# Editing a nanobody against a YbjN domain-containing protein

The target is a bacterial YbjN domain-containing protein.

Target sequence: MVTREDIQSFIDRLDGMVQEVEEVQPGLWLIQTSESAEVVVHFNPSVVVLRVRVMEPPADESRRRELYRELLELNASDLVHGSYGLEGDHVVLTDALELESLDFSEFQASFDSILLALASHMGALAPYRER

Starting nanobody, numbered sequentially along the chain: QVQLQESGGGLVQPGGSLRLSCAASGRIDSDSTVSWFRQAPGKEREFVAVAILWLGRTFYADSVQGRFTVSRDDAKNTVYLQMNSLKPEDTAVYYCAIRRRLSSGRVATYWGQGTQVTVSS

The two are predicted to dock like this:
């Protein structure tokens, strides 16, 4: 079973994409990437959850409806890891990894995949960025 | 740059309640993370709670889970820590902190001066 200390080691081994890391309490890491992405890694019994900030939905209801449709379509057809969802007032991209047999390559694949998805979807989501 | 001022501390009996306030001199935007820490005499600073604003989630230390609640009033640039069912072990100086991303891309953490909470029989 992968431990909190193993997850800390995985985070330490992430290459030059990580700018700052703060473990605010045991098992909860706030990560600032070099490309200004914000990632929260949370160690739970049996799973580790990665959450990436995506955007705040637009205030206009019609544009929000269009955005949510776009996000659902991306979830269904384009994401390899994780899914878009709503938490609070934000769109968040979330991936949960089971700890039992997790290794660094799987952790890194999830971390890289969700950040790559965020970057590659930038154009599709740009019309919905709140001003 | 951002100044934080805690208030609401004091002396309270075990089982009592207090609400701490953390007033910020500037706007607390959704890019920020707001934390509460505490430090008892002769001990290391201890994590109490963190509100990750863009995630809409608050995480608590096990020792305070279910007894303490973080809330905020964006119009007043103020964060609160509601402390219920207080125990002598909660006696400490309580600090709020704000972690925010600067326009340069760097992250800065701002600390308040602290407010004393004393829980005594």

All structures and effects on binding described here are computed predictions, not measured results.

## Candidate 1

Binder Asp31 forms a salt bridge with target Arg53 and lies near the like-charged Glu38, while binder Ile52 rests on target Leu30 and Val40. Would Asp31Phe + Ile52Phe hurt how this binder sticks to the target?

Prediction: Yes, it's predicted to hurt badly. No reliable bound structure emerges. The rings may be too bulky, or the lost salt bridge may matter.

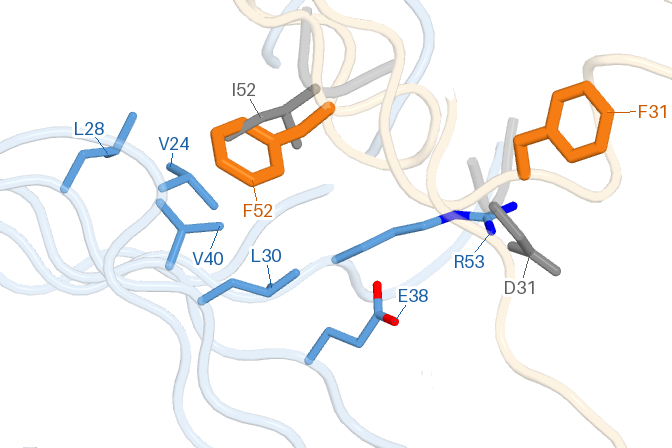
Asp31Phe + Ile52Phe near target Leu30, Val40 and Arg53, with old side chains gray, new ones orange and target residues blue. Each close-up shows one of several predicted models, with close polar atoms joined by dashes; a bond that most other predictions lack is treated as absent in the text.

## Candidate 2

In CDR2, binder Val50 grazes target Val24 and Leu28, and binder Arg57 pairs with target Glu87 while lying against the like-charged Arg51. How's binding affected by Val50Ile + Arg57Lys?

Prediction: It isn't, really, and the starting design stays. Ile50 settles against target Val24, and Lys57 keeps arginine's partners. Both edits preserve side-chain character, which probably explains the tie.

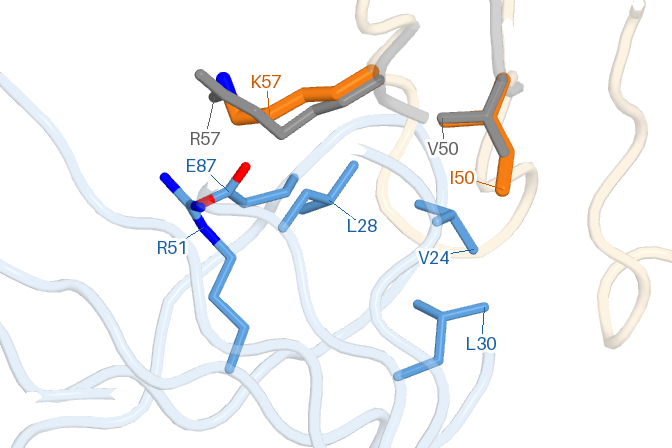
Val50Ile + Arg57Lys near target Val24, Leu28, Arg51 and Glu87.

## Candidate 3

Binder Ser30 hydrogen-bonds to target Arg53, and binder Arg99, in CDR3, pairs with target Glu22 and leans on Leu30. Does Ser30Glu + Arg99Tyr make the binder stick better?

Prediction: No, it makes binding much worse. The binder's placement becomes uncertain. Tyrosine cannot replace arginine's charge, a plausible cause, though Glu30 may contribute.

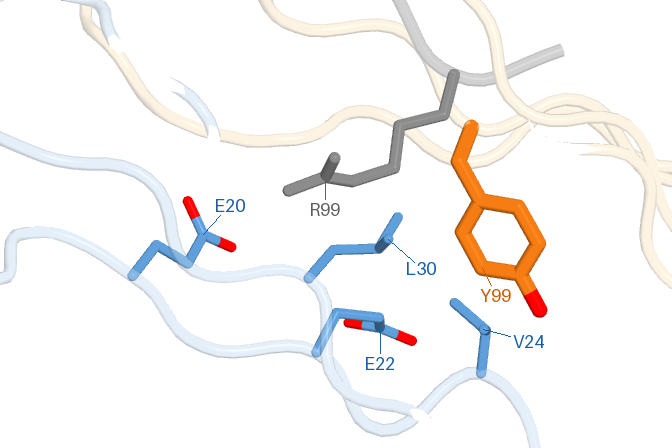
Arg99Tyr near target Glu20, Glu22, Val24 and Leu30.

## Candidate 4

Binder Arg99 pairs with target Glu22, and binder Arg101 with target Glu38, close to the positive Arg53. Is Arg99Gly + Arg101Leu likely to strengthen binding?

Prediction: No, it probably weakens it greatly. There is no dependable complex to inspect, but stripping positive charge from CDR3 plausibly suits this acidic patch poorly.

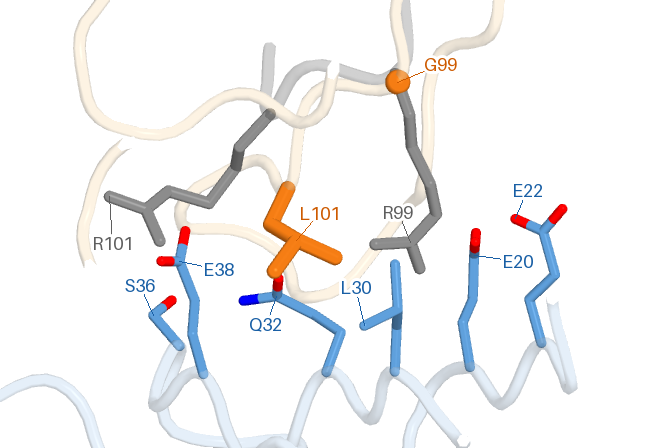
Arg99Gly + Arg101Leu, overlaid on the earlier design's pose, near target Glu22, Leu30 and Glu38.

## Candidate 5

Binder Thr33, in CDR1, brushes target Leu30, and binder Phe59, in CDR2, lies against target Leu28 and His42. Would the Thr33Leu + Phe59Leu variant bind less well than the running best?

Prediction: Yes, far less well. No convincing bound arrangement is found, so contacts cannot tell which leucine is responsible.

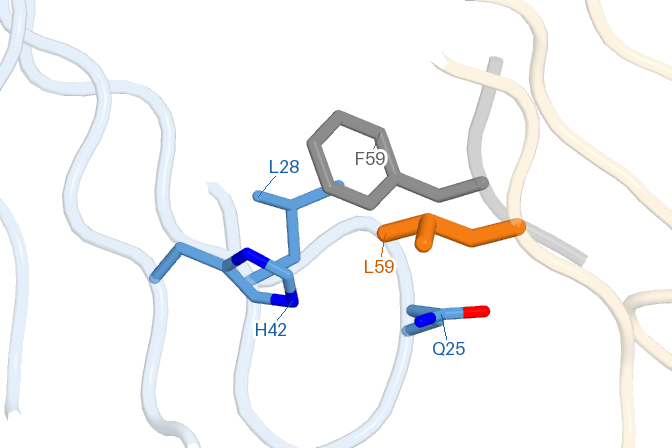
Phe59Leu near target Gln25, Leu28 and His42.

## Candidate 6

Binder Ser30 hydrogen-bonds to target Arg53, and binder Arg101 sits near that same positive residue while pairing with target Glu38. Would Ser30His + Arg101Gln hurt binding?

Prediction: No, likely no real effect, and the edits are not kept. His30 rests against target Asp89 and His90, and Gln101 hydrogen-bonds to target Gln32. Arg101's salt bridge seems replaceable, perhaps because repulsion from target Arg53 offsets its value.

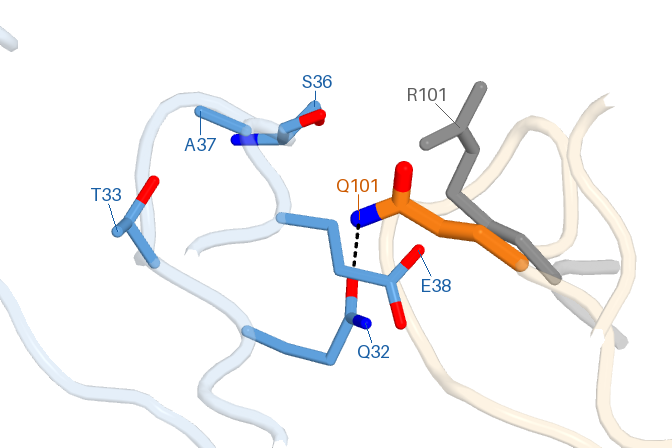
Arg101Gln near target Gln32, Ser36 and Glu38.

## Candidate 7

Binder Ile52 touches target Leu30 and Val40, while binder Leu55 nestles among target Val40, Arg51, Glu87 and Val92. Does Ile52Tyr + Leu55Lys improve the binder's hold?

Prediction: No, it makes binding far worse, with no trustworthy placement. A larger ring and a new charge probably fit poorly against the greasy surface around target Val40.

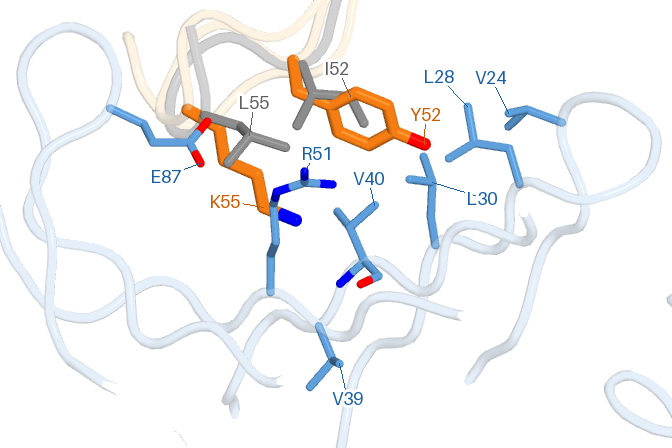
Ile52Tyr + Leu55Lys, overlaid on the earlier design's pose, near target Leu30, Val40, Arg51 and Glu87.

## Candidate 8

Binder Ser30 hydrogen-bonds to target Arg53, and binder Arg57 reaches target Arg51 and Glu87. Is Ser30Ile + Arg57Gly likely to strengthen binding?

Prediction: No, it probably weakens it. Ile30 meets target His90, but Gly57 holds no lasting contact, and binder Trp54 loses its backbone hydrogen bond with target His90. Glycine may loosen CDR2, although its effect is not isolated.

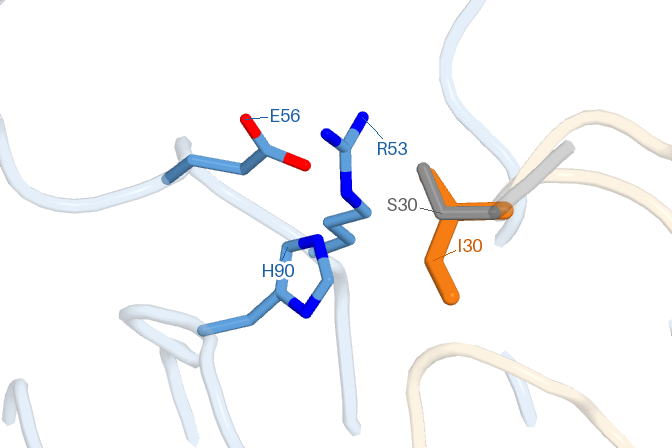
Ser30Ile near target Arg53, Glu56 and His90.

## Candidate 9

Binder Asp31 pairs with target Arg53 near the negative Glu38, and binder Thr109, in CDR3, has no regular partner. Would the Asp31Thr + Thr109His variant bind less well than the running best?

Prediction: No, it should bind better, and it becomes the running best. Thr31 leans on target Arg53, and His109 hydrogen-bonds to target Glu22. Binder Arg99 takes over from Arg101 in pairing with target Glu38, while binder Ser30 loses its hydrogen bond. The gain may come from histidine's new bond, relief of repulsion at position 31, or both.

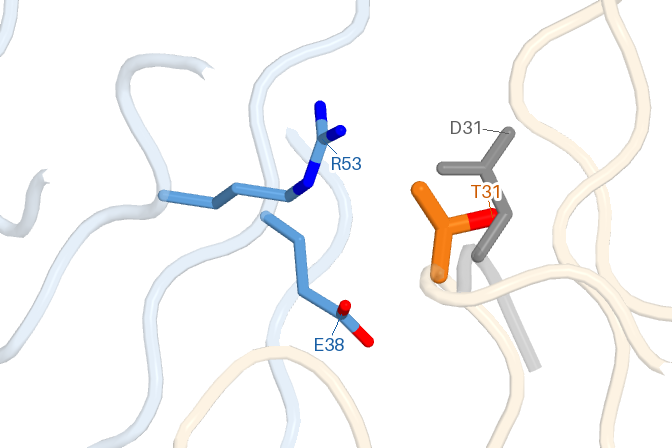
Asp31Thr near target Glu38 and Arg53.

## Candidate 10

Binder Trp54, in CDR2, hydrogen-bonds to target Glu38 and spreads over target Val40, Arg51, Val52, Arg53, His90 and Val92. Binder Arg57 pairs with target Glu87. Would Trp54Tyr + Arg57Glu hurt binding?

Prediction: Yes, it's expected to hurt severely. The complex is too uncertain to read. Shrinking so well-embedded a ring is a plausible cause, but this candidate cannot separate that from the charge reversal.

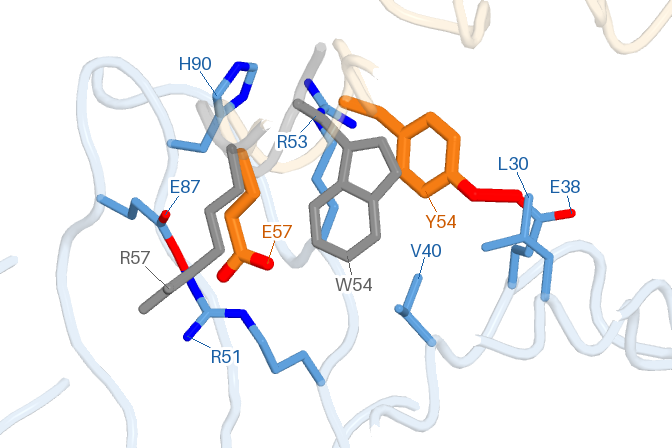
Trp54Tyr + Arg57Glu near target Glu38, Val40, Arg51 and Glu87.

## Candidate 11

Binder Trp54 spans the target from Glu38 to His90 and Val92, and binder Phe59 touches target Leu28 and His42. How's binding affected by Trp54Tyr + Phe59Asn?

Prediction: Very negatively. Asn59 touches target Gln25 and Leu28 and hydrogen-bonds to His42. Tyr54 keeps target Glu38, Val40 and Arg53 but misses Arg51, Val52, His90 and Val92, and binder Leu55 slips off target Glu87 and Val92. Tyrosine seems to preserve tryptophan's hydrogen bond without filling its space.

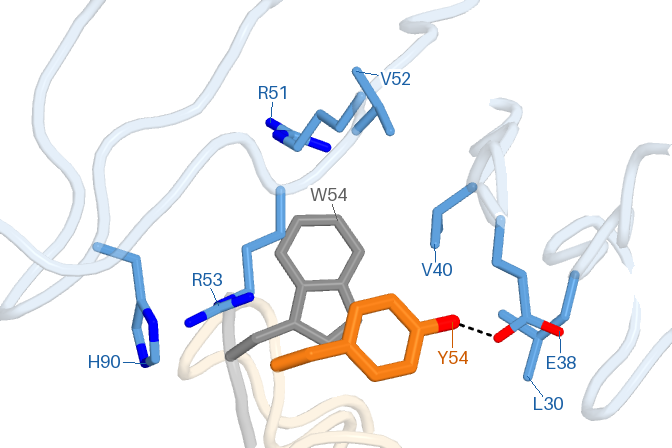
Trp54Tyr near target Glu38, Val40, Arg51, Arg53 and His90.

## Candidate 12

Binder Arg99 now bridges target Glu22 and Glu38 while lying over Leu30, and binder Arg106 only skims target Glu20. Does Arg99Lys + Arg106Lys make the binder stick better?

Prediction: No, it makes binding worse. Lys99 retains only target Glu22, Lys106 grazes target Gln19, and binder His109 switches from target Glu22 to Glu20. Charge alone seems insufficient at position 99, where arginine's broad, flat tip can span acids that lysine's compact tip may not.

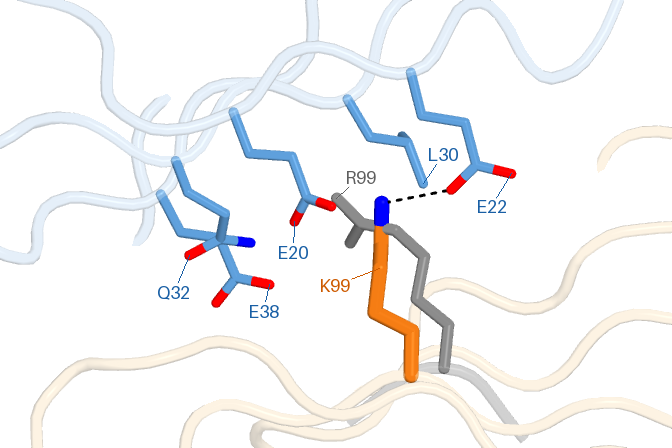
Arg99Lys near target Glu22, Leu30 and Glu38.

## Candidate 13

Binder Ser30 now lies at the fringe of target Arg53 and His90, while binder Leu55 presses against target Arg51, Glu87 and Val92. Is Ser30Leu + Leu55Asn likely to strengthen binding?

Prediction: No, it probably weakens it sharply, leaving no credible complex. As in candidate 7, a polar residue replaces Leu55, which suggests a need for hydrophobic packing there, though neither candidate changes it alone.

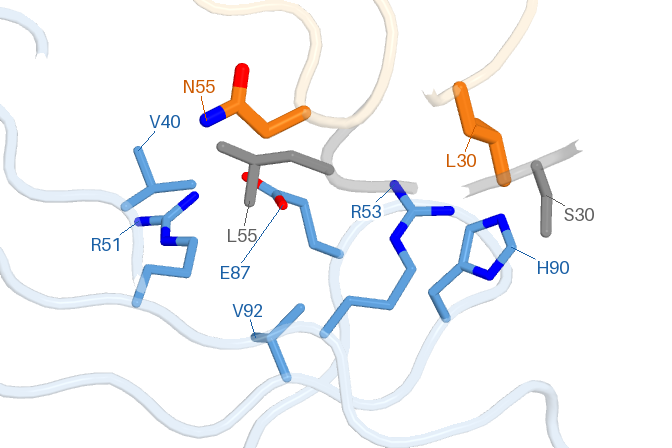
Ser30Leu + Leu55Asn near target Arg51, Arg53, Glu87, His90 and Val92.

## Candidate 14

Binder Phe59 rests on target Leu28 and His42. Binder Arg101 now touches target Gln32 and hydrogen-bonds to the backbone of target Ser36, still near the positive Arg53. Would the Phe59Asn + Arg101Pro variant bind less well than the running best?

Prediction: No, it should bind better, and both edits are carried forward. Asn59 meets target Gln25, and Pro101 sits on target Gln32. Binder Val50 closes onto target Val24 and Gln25, and binder Ser103 gains a backbone hydrogen bond with target Ser36. Proline may steady CDR3 while removing repulsion, and the smaller Asn59 may allow a closer approach. Its acceptance here also points to Tyr54 as the trouble in candidate 11.

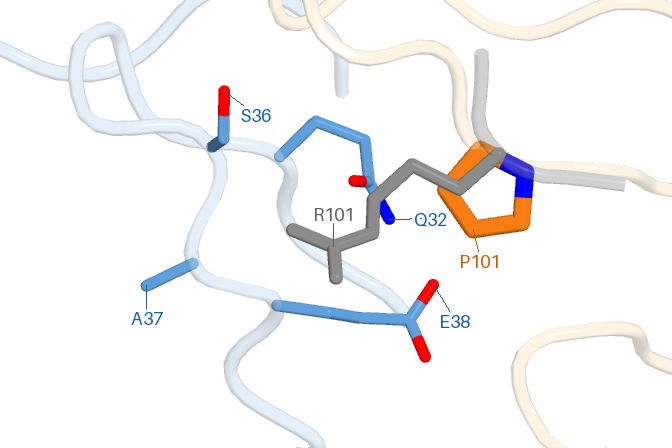
Arg101Pro near target Gln32, Ser36, Ala37 and Glu38.

## Candidate 15

Binder Trp54 hydrogen-bonds to target Glu38 and covers a patch including Val40, Arg51 and Arg53, while binder Ser104 scarcely reaches target Gln19. Would Trp54Arg + Ser104Leu hurt binding?

Prediction: Yes, it's predicted to hurt greatly. No clear binding mode remains. Arginine would put positive charge beside the target's own arginines and give up the broad ring, making it the likelier cause.

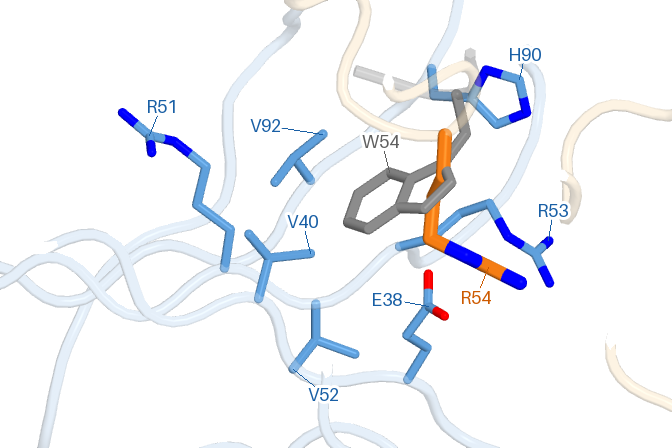
Trp54Arg, overlaid on the earlier design's pose, near target Glu38, Val40, Arg51 and Arg53.

## Candidate 16

Binder Ser32, in CDR1, makes no persistent contact, and binder Arg57 pairs with target Glu87 beside the like-charged Arg51. How's binding affected by Ser32Asp + Arg57Glu?

Prediction: Positively, and this becomes the running best. Glu57 swaps partners, forming a salt bridge with target Arg51 while sitting near the negative Glu87. That may be the better pairing, but the contacts do not show why. Asp32 still has no steady partner, though it could help indirectly.

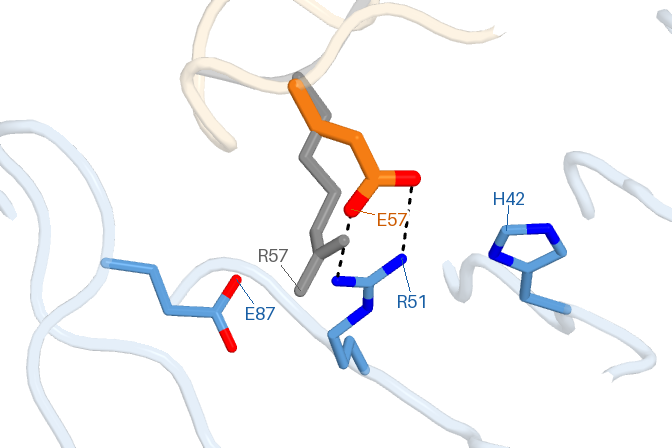
Arg57Glu near target His42, Arg51 and Glu87.

## Candidate 17

Binder Thr31 leans on target Arg53, and binder Ser103 makes a backbone hydrogen bond with target Ser36. Does Thr31Asp + Ser103Leu make the binder stick better?

Prediction: No, binding stays roughly where it is, and the running best stands. Asp31 regains its salt bridge with target Arg53, and binder Ser30 its hydrogen bond there, but Leu103 only brushes target Ser36. Gains and losses may cancel, or all may be minor.

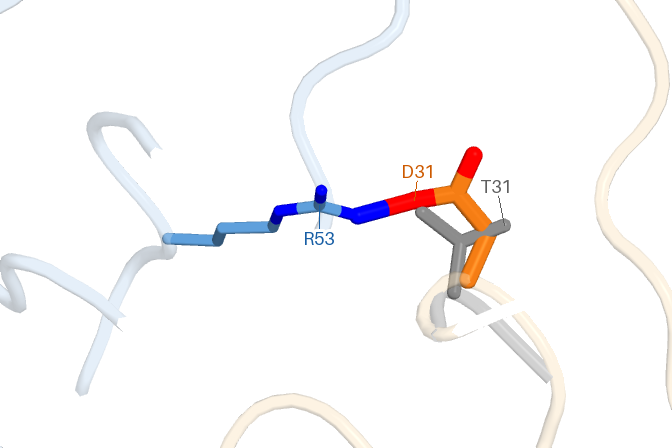
Thr31Asp near target Arg53.

## The final design

The best design overall is candidate 16, carrying Asp31Thr + Ser32Asp + Arg57Glu + Phe59Asn + Arg101Pro + Thr109His. It is predicted to bind far better than the start, with a confidently modelled interface on the target's strands.

Final sequence: QVQLQESGGGLVQPGGSLRLSCAASGRIDSTDTVSWFRQAPGKEREFVAVAILWLGETNYADSVQGRFTVSRDDAKNTVYLQMNSLKPEDTAVYYCAIRRPLSSGRVAHYWGQGTQVTVSS

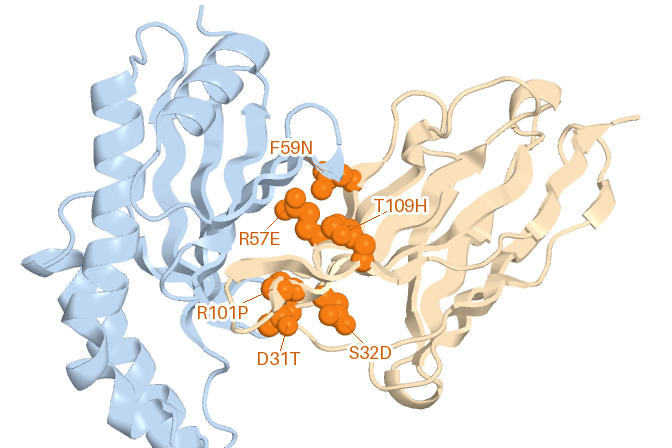
The whole final complex, with the target pale blue, the binder pale orange and side chains that differ from the start as orange spheres.

## What does this target want from a binder?

The predictions favor a hydrophobic CDR2 core. Binder Trp54 supplies a broad ring over target Val40, Arg51, Arg53 and Val92, plus a hydrogen bond to Glu38, flanked by the binder's aliphatic Ile52 and Leu55. In CDR3, they favor Arg99 spanning target Glu22 and Glu38, with His109 also bonding to Glu22.

Around that core, the favored binder has Glu57 facing target Arg51, a small polar Asn59 by target Gln25 and an uncharged Pro101 on target Gln32. Either threonine or aspartate appears acceptable at binder position 31.

The predictions argue against replacing binder Trp54 or Arg99, even conservatively, and against aromatic rings at 52, polar residues at 55 and glycine at 57. Because every candidate combines edits, these single-position preferences remain inferences.